# Side-chain recognition between a minibinder and a homing endonuclease

The target is a LAGLIDADG homing endonuclease from Bdelloidea.

Target sequence: MGSSATFLRAYIENQNGTFYSRVDHDSITQRYTIPYVIGNTKEEHSRWLRAALIRAVYYCTSVLDFNRERIYLEVSCLANGYTIEFVEKRIEQFFTHFAVLSLRSDLDQQIYKKLRRRLFNFASEQKRMIEKYQELEKKKK

Starting binder sequence: LSRKEKIREARKEFLRARREAYKIIGEAAKEAKKKSPEAAEEVIENGVDILMGMSFEYEQRVAYLQ

Folding the sequences together gives this model.
């Protein structure tokens, strides 16, 4: 009998020694929304979409669930007044940034695992570089 | 609620979520070891991804409140 939980928009579950997770949609009462922002609306929504895609990569163990979340985010933007060109460009920029050649729904599980590893390594490398810089600044007495 | 109170509540939710995630990851890893070392490694790798993602989500919520 596996355990499961939902928190911070993540659904996680132990499936008899298989760890499964995805973005949670079952506890959401308002669907296909985007955050309300004041000023610089395109820029703020673009930033939000990028963060939401990063979250989807962190949370989804399965490429199928990642693709479902990606499409949910795309539809959310379209339903709230953005063009398909806006959405497609942001999705392309996301995959290009992490040097993943697969696009859209063409991701398979193998390529998706590479995307997750690149995201994980990128964040860790940035943190190490920030810590190194902060140590060098401390040596300036 | 004030901005400071909202940030405090977000931190409490994050810490609770992290504790619960550790429990489920540990249970899954224990069961996975019965199957193979490779199964346990995959559980740990996916568990670390969730923990990193929860930290990222927490940081985004705090940034939005500021």
């Amino acid at each position: 009998m596996g355990s499961s939980a939902t928190f911070l928009r993540a659904y996680i579950e132990n499936q008899n020694g298989t760890f499964y997770s995805r973005v949670d949609h079952d506890s959401i009462t308002q669907r296909y929304t985007i955050p309300y922002v004041i000023g610089n609306t395109k820029e703020e929504h673009s930033r939000w979409l990028r963060a939401a895609l990063i979250r989807a990569v962190y949370y989804c163990t399965s490429v199928l669930d990642f693709n479902r979340e990606r499409i949910y985010l795309e539809v959310s933007c379209l339903a709230n007044g953005y063009t398909i060109e806006f959405v497609e460009k942001r999705i392309e920029q996301f995959f290009t940034h992490f040097a993943v050649l697969s696009l859209r729904s063409d991701l398979d599980q193998q390529i998706y695992k590479k995307l997750r590893r690149r995201l994980f390594n990128f964040a860790s490398e940035q943190k190490r570089m920030i810590e190194k810089y902060q140590e060098l600044e401390k040596k300036k007495k | 609620l004030s901005r400071k109170e909202k940030i405090r509540e977000a931190r409490k939710e994050f810490l609770r979520a992290r504790r619960e995630a550790y429990k489920i990851i540990g249970e899954a890893a224990k069961e996975a070891k019965k199957k193979s070392p490779e199964a346990a490694e995959e559980v740990i790798e996916n568990g670390v991804d969730i923990l990193m993602g929860m930290s990222f989500e927490y940081e985004q919520r705090v940034a939005y409140l500021q």

All structures here are computed, as is every verdict on whether a mutation strengthens, weakens or preserves binding; nothing was measured.

## Step 1: p.Met54Tyr

With p.Met54Tyr, the binder is predicted to grip the target less well. Met54, in the binder's second helix, rests against target Phe7 and Leu8. The variant cannot be placed reliably, so its contacts offer no explanation. The starting design remains the baseline.

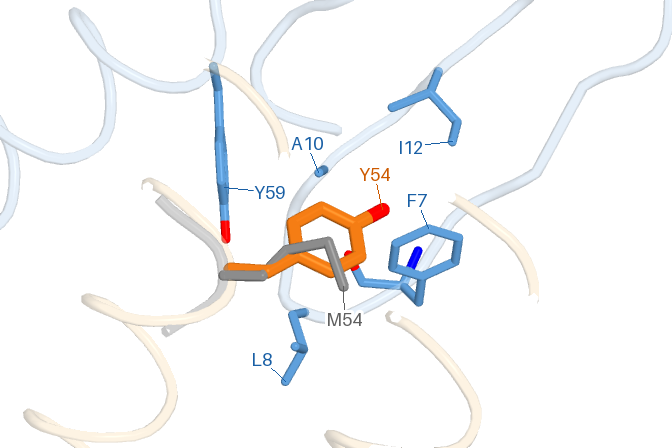
The p.Met54Tyr variant is laid onto the baseline pose, with the old side chain gray, the new one orange, and target residues including Phe7 and Leu8 blue. These views use one predicted model apiece and draw its polar contacts as dashes; only those that persist from model to model count as bonds in the text.

## Step 2: p.Glu13Asp

The p.Glu13Asp variant engages the target less strongly than the baseline in the model. Glu13, in the binder's first helix, leans on the target loop residue Leu8, whereas aspartate makes no lasting contact. The charge is unchanged, which suggests that the shorter side chain lacks the reach. Glu13 stays.

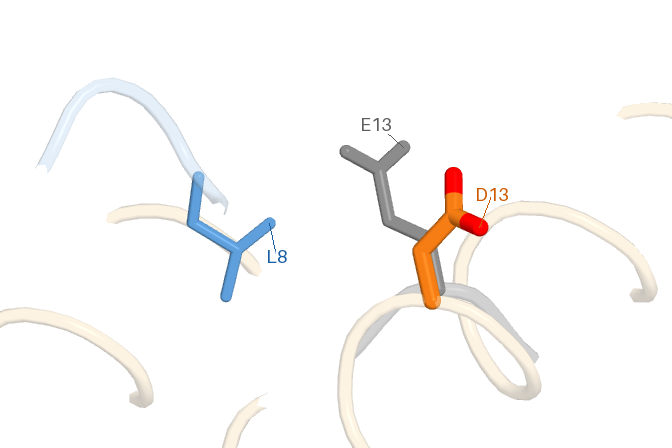
The p.Glu13Asp mutation is shown beside target Leu8.

## Step 3: p.Glu27Gln

The binder with p.Glu27Gln is expected to match the baseline. Glu27, in the first helix, hydrogen-bonds to target Ser3, while glutamine only grazes target Asn14. Meanwhile binder Glu31 meets target Asn16 and forms hydrogen bonds to Asn14 and the Gly17 backbone, possibly compensating. The mutation is not kept.

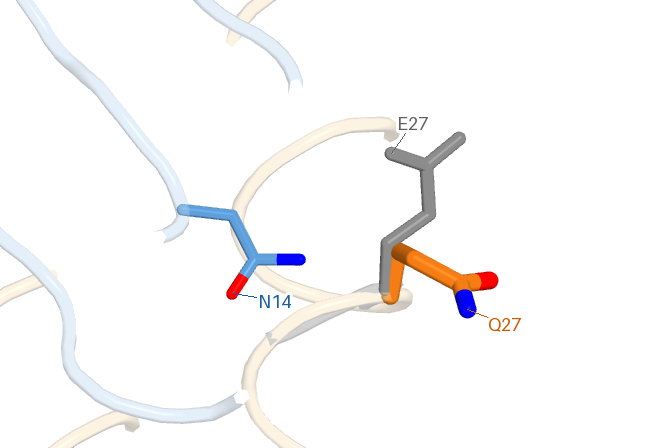
The p.Glu27Gln mutation is shown near target Asn14, with the old binder laid onto the new pose.

## Step 4: p.Asp49Ile

Relative to the baseline, p.Asp49Ile is predicted to bind far better. Asp49, in the second helix, forms salt bridges with Arg116 and Arg117 on a target helix. Isoleucine gives these up but still lies against Arg116 and adds target Tyr58. Elsewhere, binder Ile24 reaches target Glu13, and binder Tyr64 hydrogen-bonds to the backbone of target Tyr36.

Arginine has a hydrocarbon stem as well as a charged tip, and burying a carboxylate costs it its hydration. Covering that stem and the tyrosine ring with a nonpolar group plausibly yields more than the ion pairs do. This variant becomes the baseline.

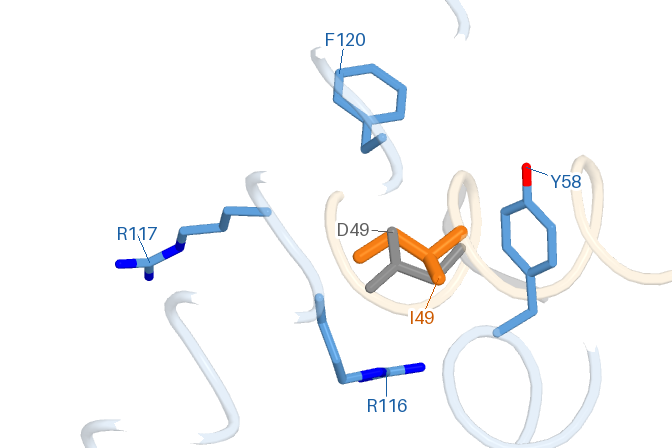
The p.Asp49Ile mutation is shown with target Tyr58, Arg116, Arg117 and Phe120.

## Step 5: p.Asn46Tyr

Placed in the baseline, p.Asn46Tyr shifts predicted binding sharply downward. Asn46, in the second helix, touches target Phe19 and Thr61 and hydrogen-bonds to target Arg116. Tyrosine keeps the packing but not the hydrogen bond, and binder Ile24 parts from target Glu13. The site seems to suit a compact polar group, although the cost of the lost bond cannot be separated from that of the added bulk. Asn46 stays.

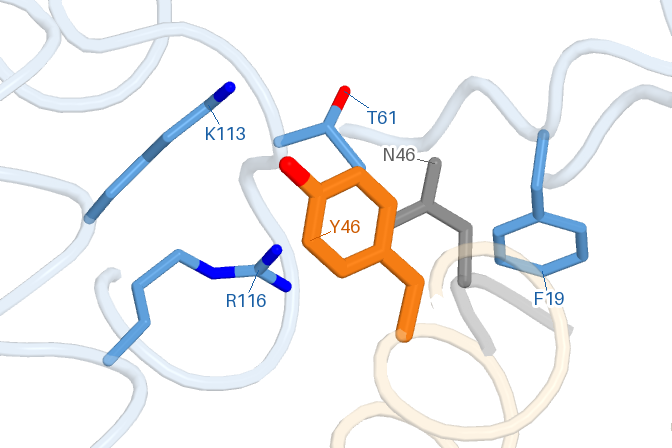
The p.Asn46Tyr mutation is shown with target Phe19, Thr61, Lys113 and Arg116.

## Step 6: p.Glu27Gln

With p.Glu27Gln, now in the Ile49 background, the binder's modelled grip is about the same. This time glutamine preserves the hydrogen bond to target Ser3. A serine hydroxyl can pair with an amide or a carboxylate, so the charge appears dispensable. The baseline is unchanged.

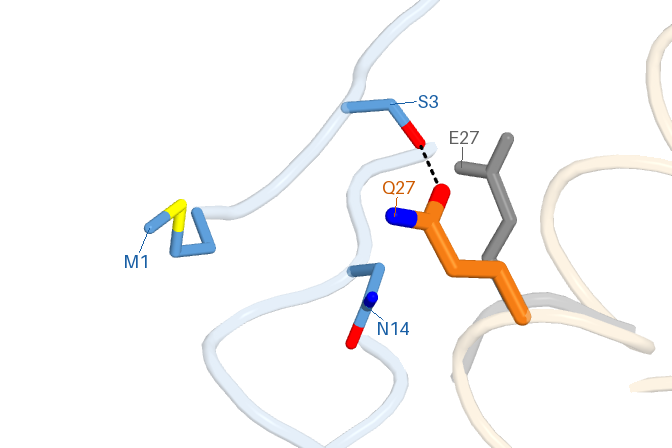
The p.Glu27Gln mutation is shown with target Met1, Ser3 and Asn14.

## Step 7: p.Ile50Leu

The p.Ile50Leu variant is predicted to engage the target more strongly than the baseline. Both isomers sit in the second helix against target Ile12 and Phe19, on strands, and Tyr59, on a helix. Binder Asn46 loses its contact with Phe19. The contacts do not explain the gain; leucine branches farther from the backbone and may suit the helix or the hydrophobic patch better. Leu50 joins the baseline.

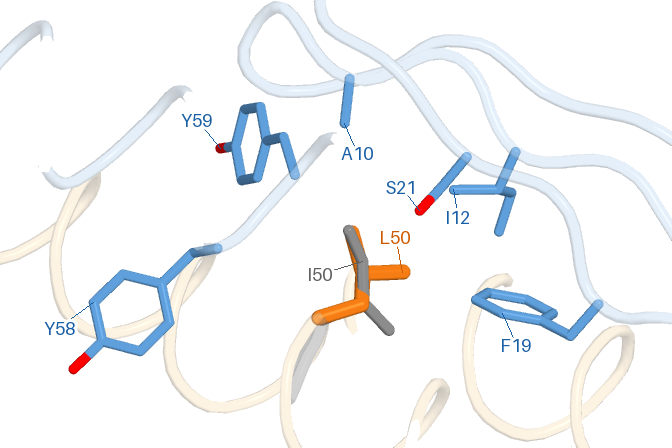
The p.Ile50Leu mutation is shown among target residues including Ile12, Phe19 and Tyr59.

## Step 8: p.Val48Met

The binder with p.Val48Met outbinds the baseline in the prediction. At this second-helix position, valine and methionine both meet the helical target residue Phe120. No new partner appears, but a longer, flexible side chain with a polarizable sulfur may cover the aromatic ring more fully. Met48 is carried forward.

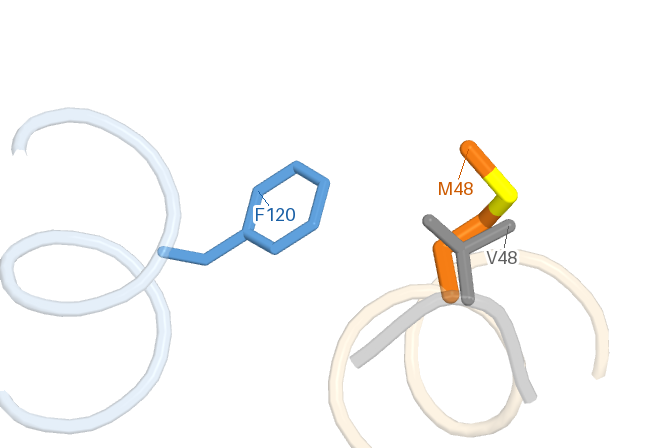
The p.Val48Met mutation is shown against target Phe120.

## Step 9: p.Leu50Phe

Relative to the baseline, p.Leu50Phe is expected to bind about equally. In this baseline leucine touches target Ile12, Phe19, Ser21 and Tyr59, and the ring extends to Phe7 and Ala10 as well. Binder Glu20 gains target Ala5, while binder Ala28 gains Phe19 and Val43 loses it. The patch apparently has room for a ring without rewarding it. Leu50 stays.

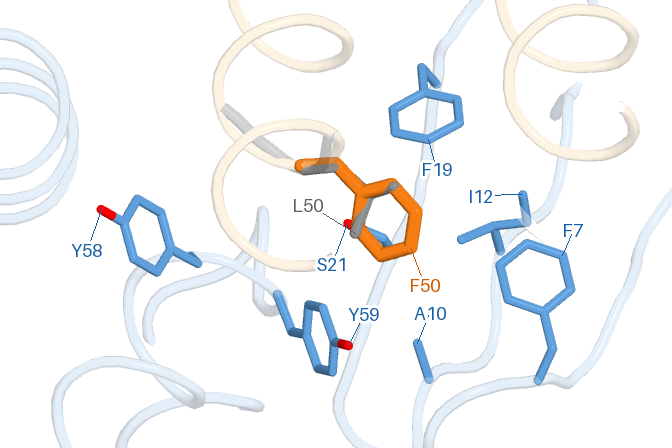
The p.Leu50Phe mutation is shown among target residues including Phe7, Ala10, Ile12, Phe19 and Tyr59.

## Step 10: p.Glu57Lys

Introducing p.Glu57Lys causes a large unfavorable shift in computed binding. Glu57, in the second helix, rests on target Leu8 and forms a salt bridge with target Arg55. Lysine touches both but sets a positive charge beside the arginine, so repulsion probably replaces attraction. Binder Arg61 also leaves Leu8, and binder Tyr64 loses its bond to the target backbone. Glu57 is retained.

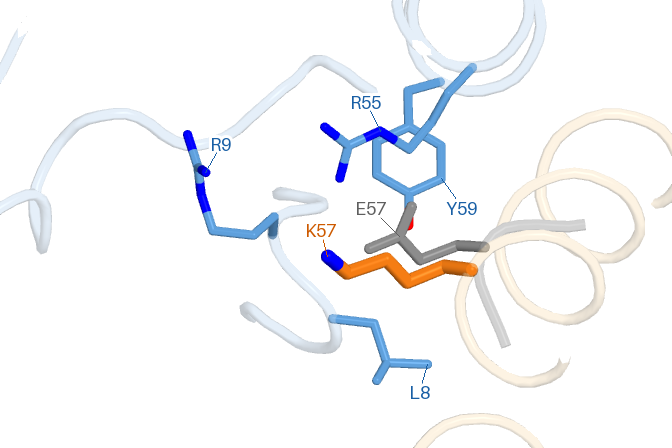
The p.Glu57Lys mutation is shown with target Leu8, Arg9, Arg55 and Tyr59.

## Step 11: p.Glu31Val

With p.Glu31Val, the binder is predicted to hold the target about as well as before. Glu31, in the first helix, only brushes target Asn14, Asn16 and Gly17. Valine settles against the last two, both in a loop, and binder Glu59 gains a salt bridge with target Lys127. This polar loop presumably offers valine little hydrophobic surface. The mutation is set aside.

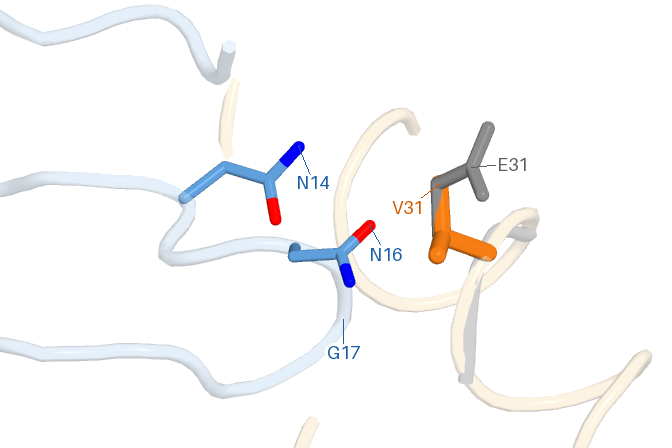
The p.Glu31Val mutation is shown with target Asn14, Asn16 and Gly17.

## Step 12: p.Gly47Tyr

The p.Gly47Tyr variant engages the target more weakly than the baseline, as modelled. Gly47, in the second helix, scarcely meets target Phe19, and tyrosine does no more. Binder Ile25 loses Phe19 and binder Leu50 loses target Ser21, although binder Glu13 gains a hydrogen bond to the backbone of target Leu8. The ring may disturb its neighbors without finding a partner of its own. Gly47 stays.

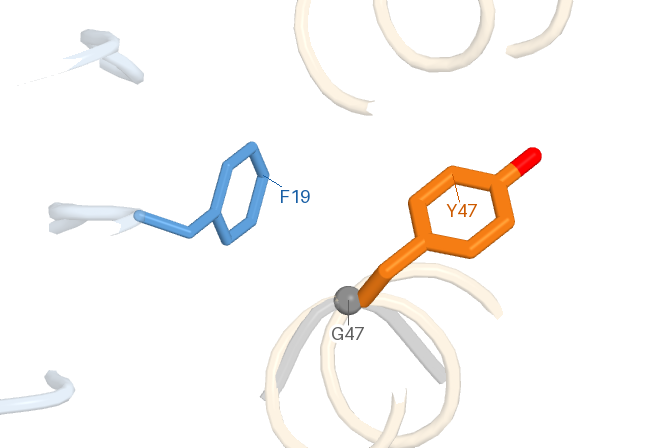
The p.Gly47Tyr mutation is shown near target Phe19.

## Step 13: p.Glu59Asp

The binder with p.Glu59Asp is predicted to be on a par with the baseline. Neither acid at this second-helix position keeps a stable hold on the target, which probably explains why length makes little difference. The baseline stands.

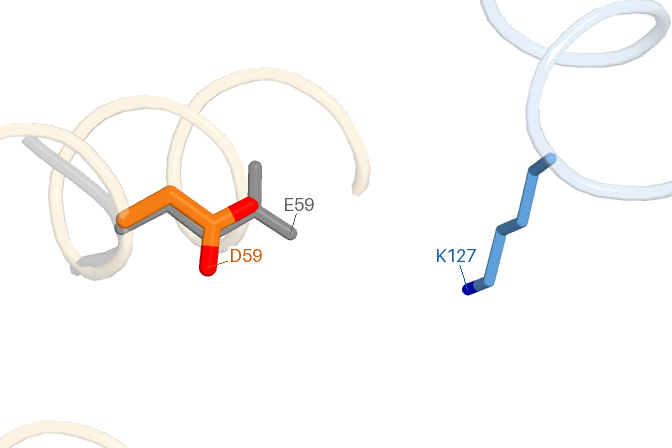
The p.Glu59Asp mutation is shown with target Lys127.

## Step 14: p.Glu27Arg

Relative to the baseline, p.Glu27Arg is computed to bind much the same. Arginine forfeits the hydrogen bond to target Ser3 and only skims target Met1 and Asn14. Since acid, amide and base all perform alike here, that bond seems to contribute little. Glu27 remains.

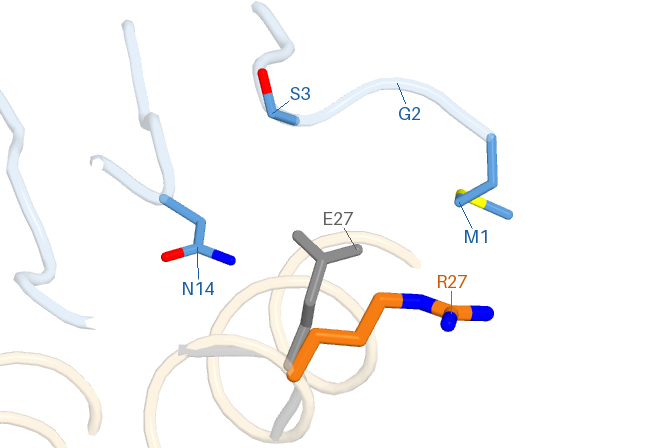
The p.Glu27Arg mutation is shown with target Met1, Gly2, Ser3 and Asn14.

## Step 15: p.Met54Tyr

Placed in the present baseline, p.Met54Tyr leaves predicted binding about where it was. Tyrosine keeps methionine's contacts with target Phe7 and Leu8, adds Ala10 and Tyr59, and hydrogen-bonds to the Phe7 backbone. Binder Arg16 gains target Phe7 and binder Phe56 gains target Arg55, but binder Ala21, Leu50 and Tyr64 each lose a contact.

Gains and losses may cancel. The contrast with step 1 suggests that tolerance of this ring depends on the rest of the interface. Met54 is kept.

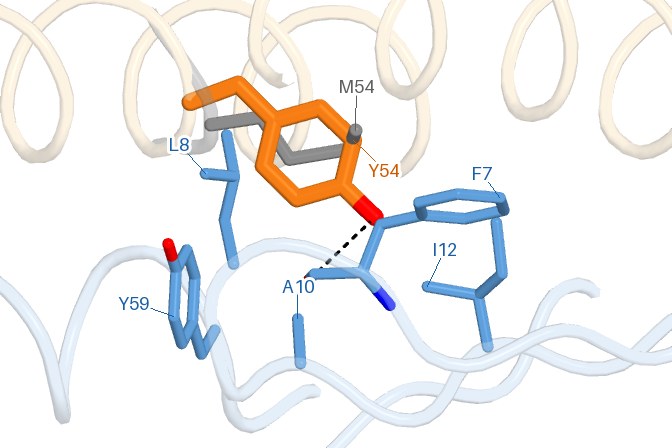
The p.Met54Tyr mutation is shown with target Phe7, Leu8, Ala10, Ile12 and Tyr59.

## Step 16: p.Leu50Met

With p.Leu50Met, the binder's expected grip is about the same. Methionine retains target Ile12, Phe19 and Tyr59 but not Ser21, and binder Ala21 loses target Phe7. Leucine, phenylalanine and methionine all branch beyond the beta carbon or not at all, which may be what distinguishes them from isoleucine. Leu50 stays.

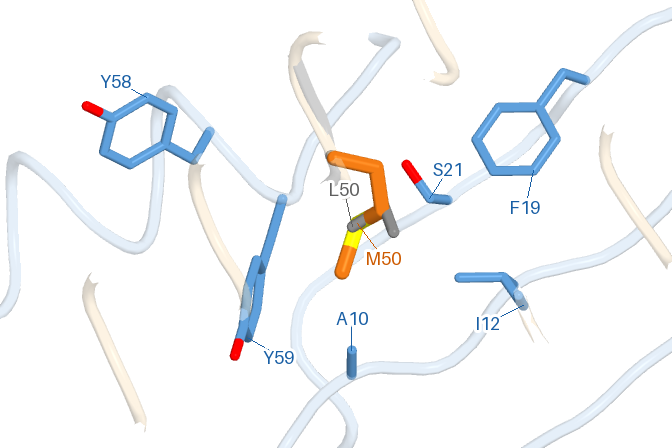
The p.Leu50Met mutation is shown among target residues including Ile12, Phe19, Ser21 and Tyr59.

## The resulting design

The best design carries p.Val48Met + p.Asp49Ile + p.Ile50Leu. Its interface is modelled with confidence, and it is predicted to bind far better than the starting design.

Final binder sequence: LSRKEKIREARKEFLRARREAYKIIGEAAKEAKKKSPEAAEEVIENGMILLMGMSFEYEQRVAYLQ

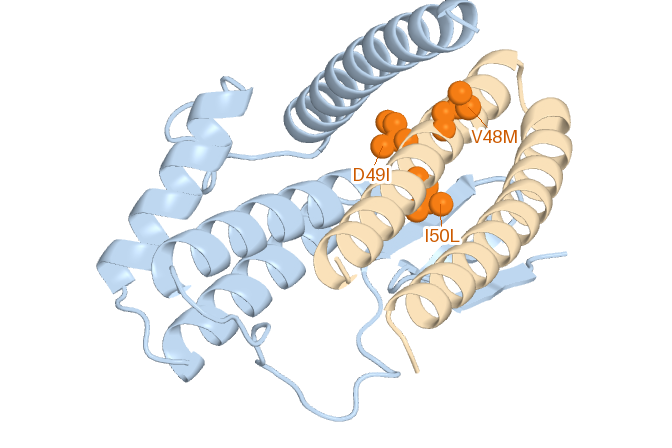
The final complex is shown with the target pale blue, the binder pale orange and the side chains that differ from the start as orange spheres.

## What the target asks of a binder

The predictions favor a hydrophobic stretch in the binder's second helix: methionine at 48 against target Phe120, isoleucine at 49 against Tyr58, Arg116 and Phe120, and leucine at 50 against Ile12, Phe19 and Tyr59. Phenylalanine or methionine serves about equally at 50. Binder Met54 covers target Phe7 and Leu8, and tyrosine there brings no advantage. Binder Ile24, Met52 and Phe56 also pack broadly, but are untested.

Around this core, the predictions favor an acid at binder position 57 opposite target Arg55, a small hydrogen-bonding side chain at 46 for target Arg116, and glutamate's reach at 13 for target Leu8. Binder positions 27, 31 and 59 tolerate the mutations tried. The choices to avoid are a positive charge at 57, tyrosine at 46 or 47, and aspartate at 13 or 49, even though at 49 it makes salt bridges.